# Fitting a nanobody to a DUF732 domain

How does a binder grip a surface where greasy side chains, charges and backbone polar groups lie close together? That is the problem posed by this site on a DUF732 domain-containing protein from Amycolatopsis. Its strands mix hydrophobic and polar residues, and the neighbouring helices carry both positive and negative charges.

Target sequence: MNRTIARATGAAVVLAGLMTLAPSVASAEETRAFLGTTVEKTSASAKRTALQQAYDHASAYGYTQDQCVIIHLYSVKISFVMYRGEAGIHCTK

Starting nanobody: DVQLQASGGGSVQAGGSLRLSCVASQNIFSSYEVGWYRQVPGSQRERVALIYKDDIFYAGSVEGRFTISRDNAKNSIYLQMNNLKPEDSAVYYCRAIVPGSYWGQGTQVTVSS

Here is the predicted structure of the unmutated complex.
Amino acid sequence: MNRTIARATGAAVVLAGLMTLAPSVASAEETRAFLGTTVEKTSASAKRTALQQAYDHASAYGYTQDQCVIIHLYSVKISFVMYRGEAGIHCTK
Amino acid sequence: DVQLQASGGGSVQAGGSLRLSCVASQNIFSSYEVGWYRQVPGSQRERVALIYKDDIFYAGSVEGRFTISRDNAKNSIYLQMNNLKPEDSAVYYCRAIVPGSYWGQGTQVTVSS
């Protein structure tokens, strides 16, 4: 075997062209999901802070609260005195 | 399509009160998510108050001063605004989430010192 046949690895370079599929880049609309998870002493506080955390995450990616809808929002008792809040939002710009 | 009409804005002195109303042309406020938003020129809309199912949420800057309510028989939501401050000056919008997302026309609130 010589170095010329070793150029067959050049076929791997050609495959880079097939990776021009950039679906999210071509979209005029971007929809993303954001999550919040917090632990608080009450169910109400756990839900409130989880939802705020989800909105804060969305804000870091350039979404505003008016672009978002709630997918889920609930709490789970995780100990005698603590609740975990869970929030999910979908945002579209 | 469904129309939302927000009203009740106006000018008041700091410490005053206003009550905003938002009425829908159809029964959409029985939905899971309804609320009030506000926008100052040059800024993005921010959530002021929200009803999600049985839960009510307020922005921290208005908690204790503002109260959201819903009257499904009248297809309406309300925002009672007490102890108004100049920083509450904005255009206020109502929103409802049913199949789709609906916005009311804005109503201007102006609070002077």

Every structure and outcome here is a computer's prediction, and none comes from an experiment. Residues are numbered sequentially along each chain, not by an antibody scheme. Each mutant is built on, and compared with, the parent sequence, meaning the best design so far. The starting nanobody cannot be placed on the target with any confidence.

## I97A

Is complex formation favoured or disfavoured by I97A? Strongly favoured, the prediction says. The nanobody now settles into a defined position, with Ala97 of its CDR3 loop against target Val69. A plausible reading is that a methyl group fits where branched isoleucine would crowd the strand. The swap enters the parent sequence.

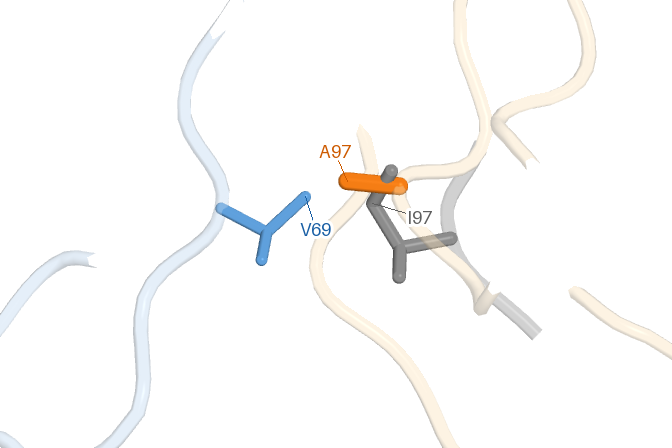
I97A beside target Val69, with the old side chain gray, the new one orange and target residues blue. The close-ups each come from a single predicted structure, whose polar contacts are dashed; the text counts only contacts that most of the models share.

## Y52H

Claim: the Y52H mutant and the parent sequence bind about equally. True or false? False; the mutant is predicted to bind far worse. In CDR2, Tyr52 rests on target Ile70 and Leu73, whereas histidine leaves the binding mode uncertain. Its smaller, more polar ring probably covers these hydrophobic residues poorly. Tyrosine stays.

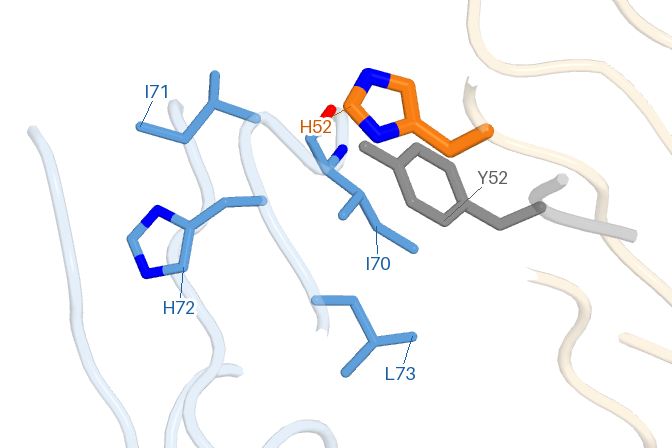
Y52H with target Ile70, Ile71, His72 and Leu73.

## D55E

Is D55E harmful or helpful? Very harmful to predicted binding. The nanobody's Asp55, also in CDR2, lies against target Lys47 and forms a salt bridge with it. Glutamate keeps the charge, yet no dependable complex emerges. Its extra methylene may put the carboxylate in the wrong place, so charge alone seems insufficient. The swap is dropped.

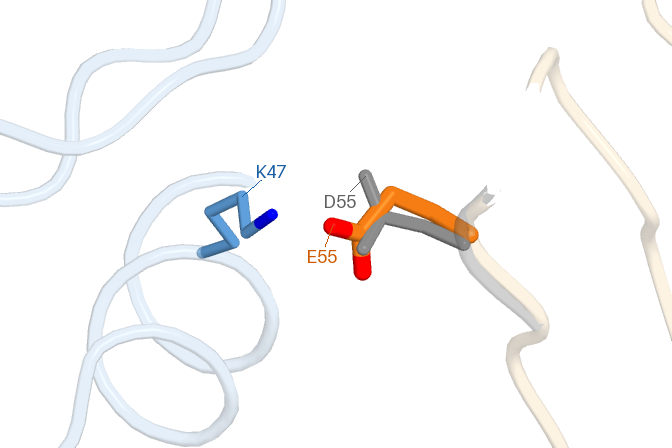
D55E near target Lys47, with the mutant laid onto the earlier design's pose.

## F57S

Is it correct to say that F57S outperforms the parent sequence? Incorrect; its modelled binding falls far short. Phe57 in CDR2 touches target Arg48 and Leu51 on a helix and Leu73 on a strand. Serine is presumably too small and polar to span them, and the nanobody loses its defined position. Phenylalanine is retained.

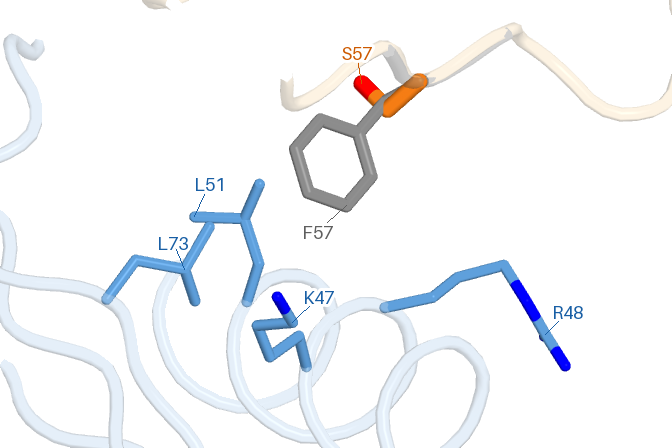
F57S among target Lys47, Arg48, Leu51 and Leu73, with the mutant overlaid on the earlier pose.

## R95S

Does R95S favour or disfavour the complex? It heavily disfavours the computed complex. From the base of CDR3, Arg95 hydrogen-bonds to the backbone of target Asp66 and Cys68. Serine can also donate a hydrogen bond but probably cannot reach that far, and the mutant has no reliable placement. Arginine remains.

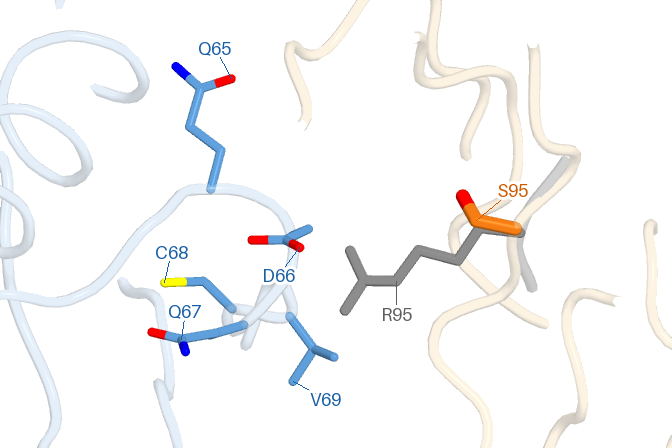
R95S beside target residues Gln65 through Val69, with the mutant overlaid on the earlier pose.

## V98G

True or false: V98G leaves binding about the same? False; the mutant is expected to bind better. Val98 in CDR3 has no consistent contact with the target, and glycine only grazes target Val69. Meanwhile, Glu33 in the nanobody's CDR1 gains contact with that same valine. Removing a side chain may let the loops settle closer to the strand. The parent sequence now carries I97A/V98G.

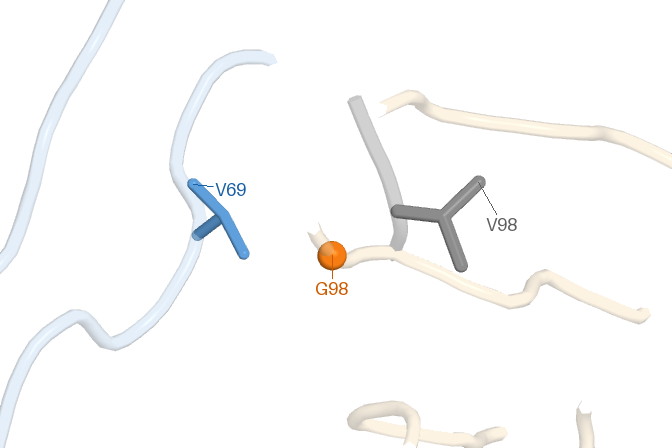
V98G next to target Val69.

## Y52L/G98M

Is Y52L/G98M harmful or helpful? Severely harmful, according to the prediction. In the parent sequence, Tyr52 covers target Ile70 and Leu73 while Gly98 skims target Val69; the mutant has no trustworthy binding mode. Leucine lacks the flat ring and methionine restores bulk to CDR3, so either or both could be responsible. Neither is kept.

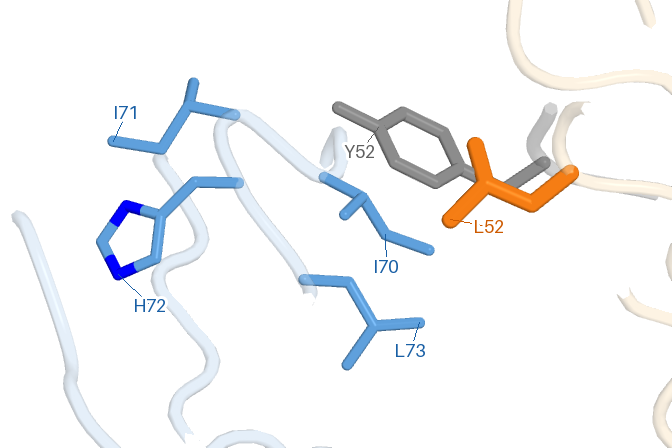
The Y52L swap with target Ile70, Ile71, His72 and Leu73.

## Y52Q

Would it be correct to say that Y52Q outperforms the parent sequence? No; it is predicted to underperform badly. With glutamine replacing the ring that lies on target Ile70 and Leu73, the nanobody's placement becomes doubtful. A flexible amide is a poor partner for hydrocarbon, and together with histidine it suggests that this spot needs a broad, mostly nonpolar face. Tyr52 stays.

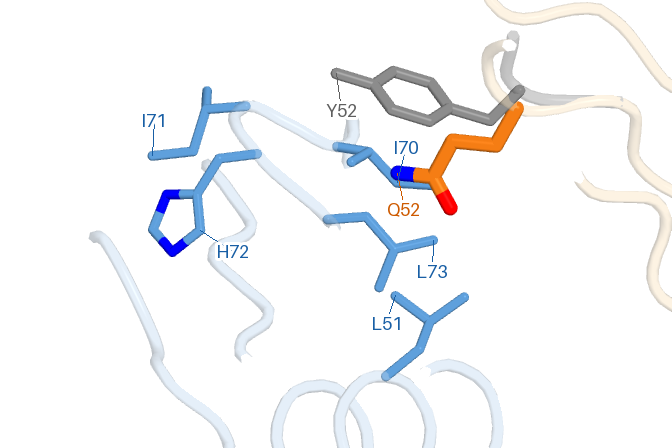
Y52Q near target Leu51 and Ile70 through Leu73, with the mutant overlaid on the earlier pose.

## E33I

Is complex formation favoured or disfavoured by E33I? Sharply disfavoured in the modelling. The nanobody's Glu33 leans on target Val69 and Ile70 and hydrogen-bonds to the backbone of the latter. Isoleucine might seem to suit those neighbours, but its side chain cannot make that bond, which may be why no clear complex forms. The swap is discarded.

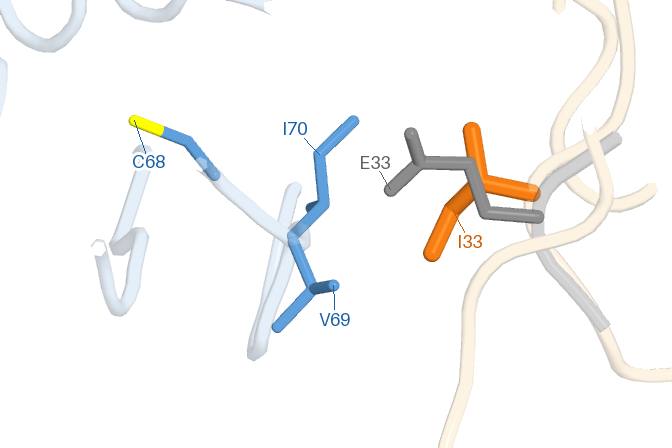
E33I against target Cys68, Val69 and Ile70.

## D55G

Claim: D55G and the parent sequence bind about equally. Does it hold? It does not; predicted binding is much worse. Glycine removes the side chain that pairs with target Lys47, and the nanobody no longer docks convincingly. Losing the salt bridge is a likely cause, though added flexibility in CDR2 could contribute. Asp55 is retained.

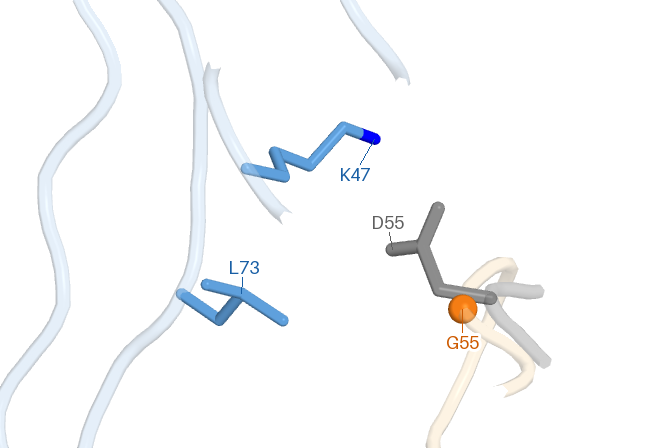
D55G near target Lys47 and Leu73, with the mutant overlaid on the earlier pose.

## R95L

Does R95L harm or help? It greatly harms computed binding. In the current parent sequence, Arg95 hydrogen-bonds to the backbone of target Cys68. Leucine is larger than serine but has no side-chain donor, and it too leaves the complex ill defined. The position seems to need both reach and polarity, so arginine stays.

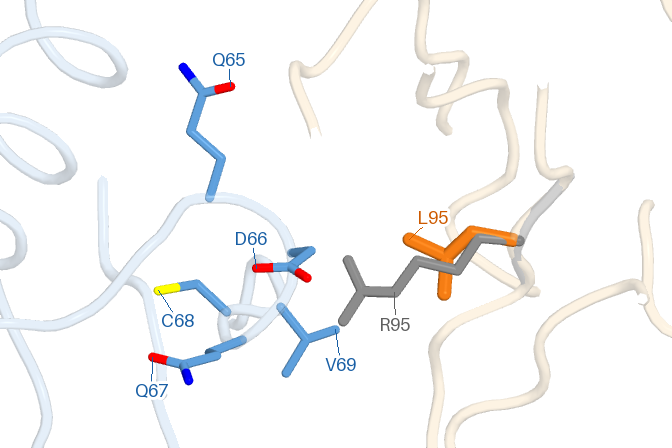
R95L beside target residues Gln65 through Val69, with the mutant overlaid on the earlier pose.

## Y52V/F57K

Is it correct that Y52V/F57K outperforms the parent sequence? Incorrect; it is expected to bind far worse. Both CDR2 rings go at once: Tyr52 from target Ile70 and Leu73, and Phe57 from target Arg48, Leu51 and Leu73. No credible placement survives. Valine may be too short, and lysine brings positive charge near target Arg48, but their effects cannot be separated. Both are rejected.

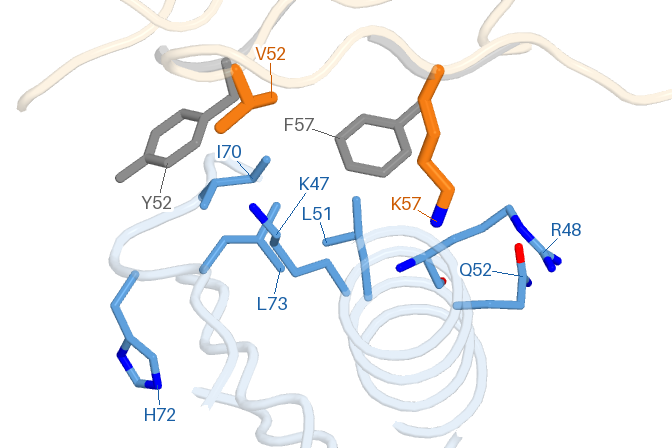
Y52V/F57K near target Lys47, Arg48, Leu51, Ile70 and Leu73, with the mutant overlaid on the earlier pose.

## E33Q/S101N

Is the complex favoured or disfavoured by E33Q/S101N? Favoured, as predicted binding improves. The nanobody's Gln33 keeps glutamate's contacts with target Val69 and Ile70, including the backbone hydrogen bond, so this position does not appear to need a charge. In CDR3, neither Ser101 nor Asn101 touches the target consistently. Elsewhere, nanobody Arg47 loses a hydrogen bond to target Tyr55.

These contacts do not explain the gain. A neutral amide may be easier to bury than a carboxylate, but neither swap is tested alone. Both join the parent sequence.

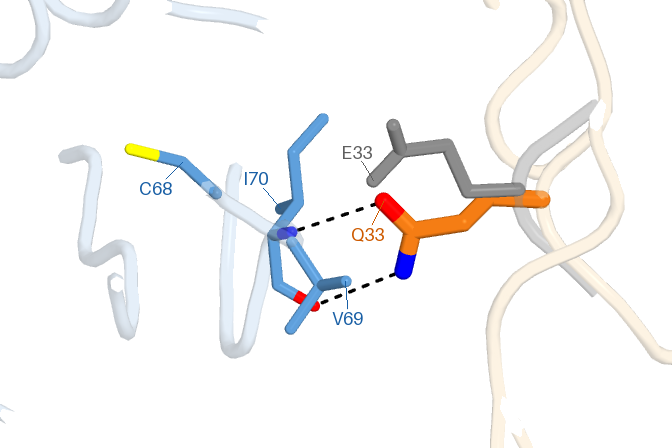
The E33Q swap against target Cys68, Val69 and Ile70.

## L50I

Claim: L50I and the parent sequence bind about equally. True or false? True, as far as the prediction can tell. Leu50 in CDR2 only brushes target Tyr55 and Ile70, and isoleucine keeps just the light touch on Ile70. With so little contact at stake, a change of branching seems to matter little. The parent sequence keeps leucine.

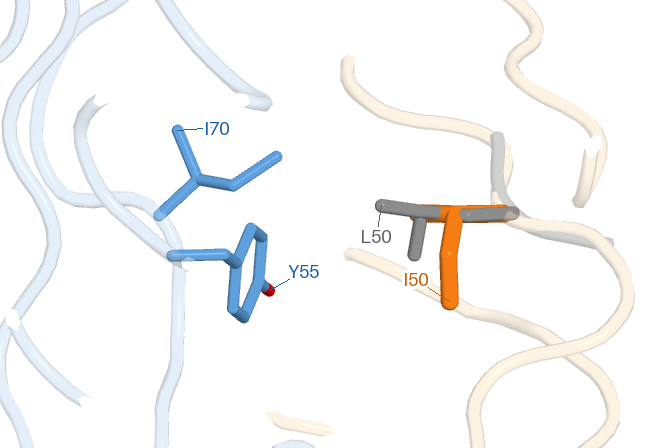
L50I near target Tyr55 and Ile70.

## D55W

Is D55W harmful or helpful? Markedly harmful to modelled binding. Tryptophan spreads over target Lys47, Arg48, Leu51 and Leu73 but forfeits aspartate's salt bridge to Lys47. Nanobody Arg47 regains its hydrogen bond to target Tyr55, and the backbone of nanobody Tyr58 bonds to target Arg48.

However, nanobody Phe57 loses touch with target Leu51, and framework Arg45 loses its salt bridge to target Asp66. The large ring appears to intrude on phenylalanine's place, and its broader contact does not make up for the losses. Aspartate stays.

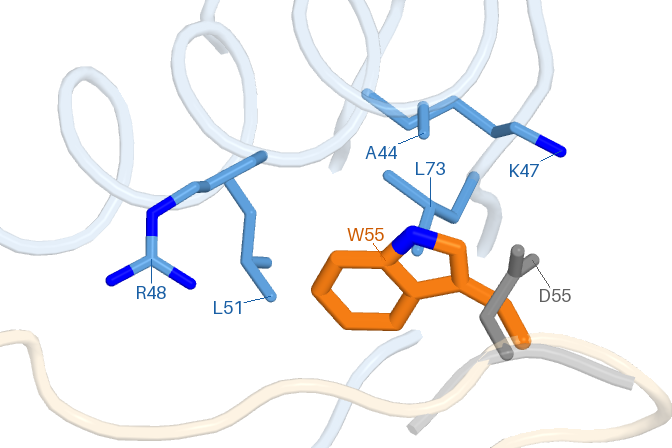
D55W among target Ala44, Lys47, Arg48, Leu51 and Leu73.

## D55N/F57Y

Is it correct to say that D55N/F57Y outperforms the parent sequence? Incorrect; its predicted binding is far poorer. The nanobody's Asn55 has no salt bridge and merely grazes target Lys47 and Leu73. Its Tyr57 still meets target Arg48 and Leu51 but misses Leu73.

The framework shifts too. Its Tyr37 and Arg45 leave target Asp66 for Gln65, which Arg45 hydrogen-bonds through its own backbone. Nanobody Gln44 loses target Thr64, while nanobody Arg47 gains a hydrogen bond to target Gln52. The lost charge, the added hydroxyl or both may be responsible, and neither swap is kept.

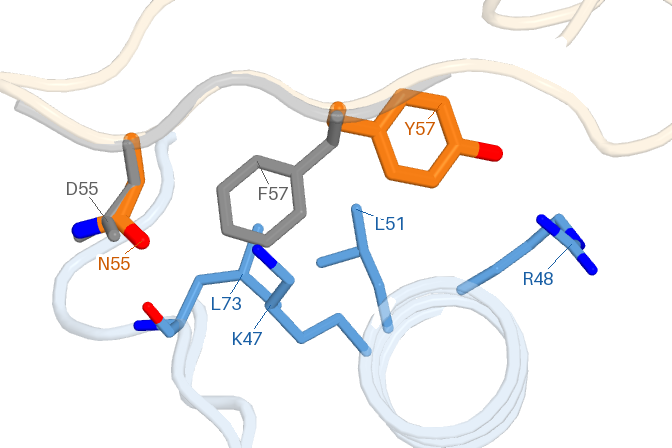
D55N/F57Y near target Lys47, Arg48, Leu51 and Leu73, with the old binder laid onto the new pose.

## What this target wants

The best design overall carries E33Q/I97A/V98G/S101N. It is predicted to bind far better than the starting nanobody, with a confidently modelled interface.

Final sequence: DVQLQASGGGSVQAGGSLRLSCVASQNIFSSYQVGWYRQVPGSQRERVALIYKDDIFYAGSVEGRFTISRDNAKNSIYLQMNNLKPEDSAVYYCRAAGPGNYWGQGTQVTVSS

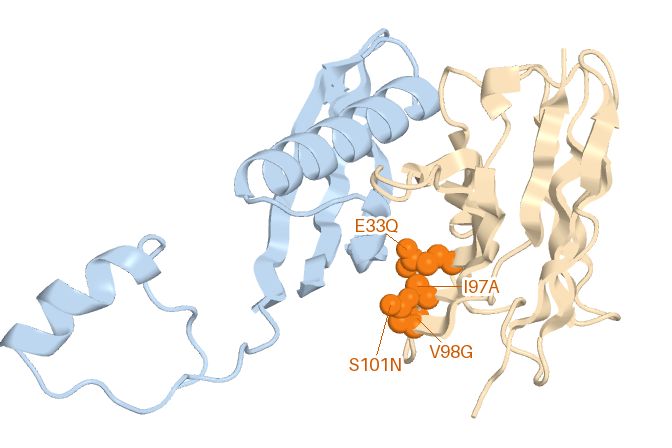
The whole final complex, with the target pale blue, the binder pale orange and side chains that differ from the start as orange spheres.

The predictions favour small residues at nanobody positions 97 and 98, beside target Val69. They also favour polar side chains that reach the strand's backbone: nanobody Gln33 for target Ile70, and nanobody Arg95 for target Cys68. In CDR2, they prefer Tyr52 over target Ile70 and Leu73, Phe57 across target Arg48, Leu51 and Leu73, and a short acid, Asp55, paired with target Lys47.

The framework contributes as well, though it is never mutated here. Its Tyr37, Arg45 and Trp103 gather around target Asp66, with Arg45 forming a salt bridge, and its Gln44 meets target Thr64.

On the computed evidence, avoid bulk at nanobody positions 97 and 98, smaller polar replacements for the CDR2 rings, and purely hydrophobic side chains at 33 or 95. Avoid changing Asp55 too, since even glutamate is disfavoured there.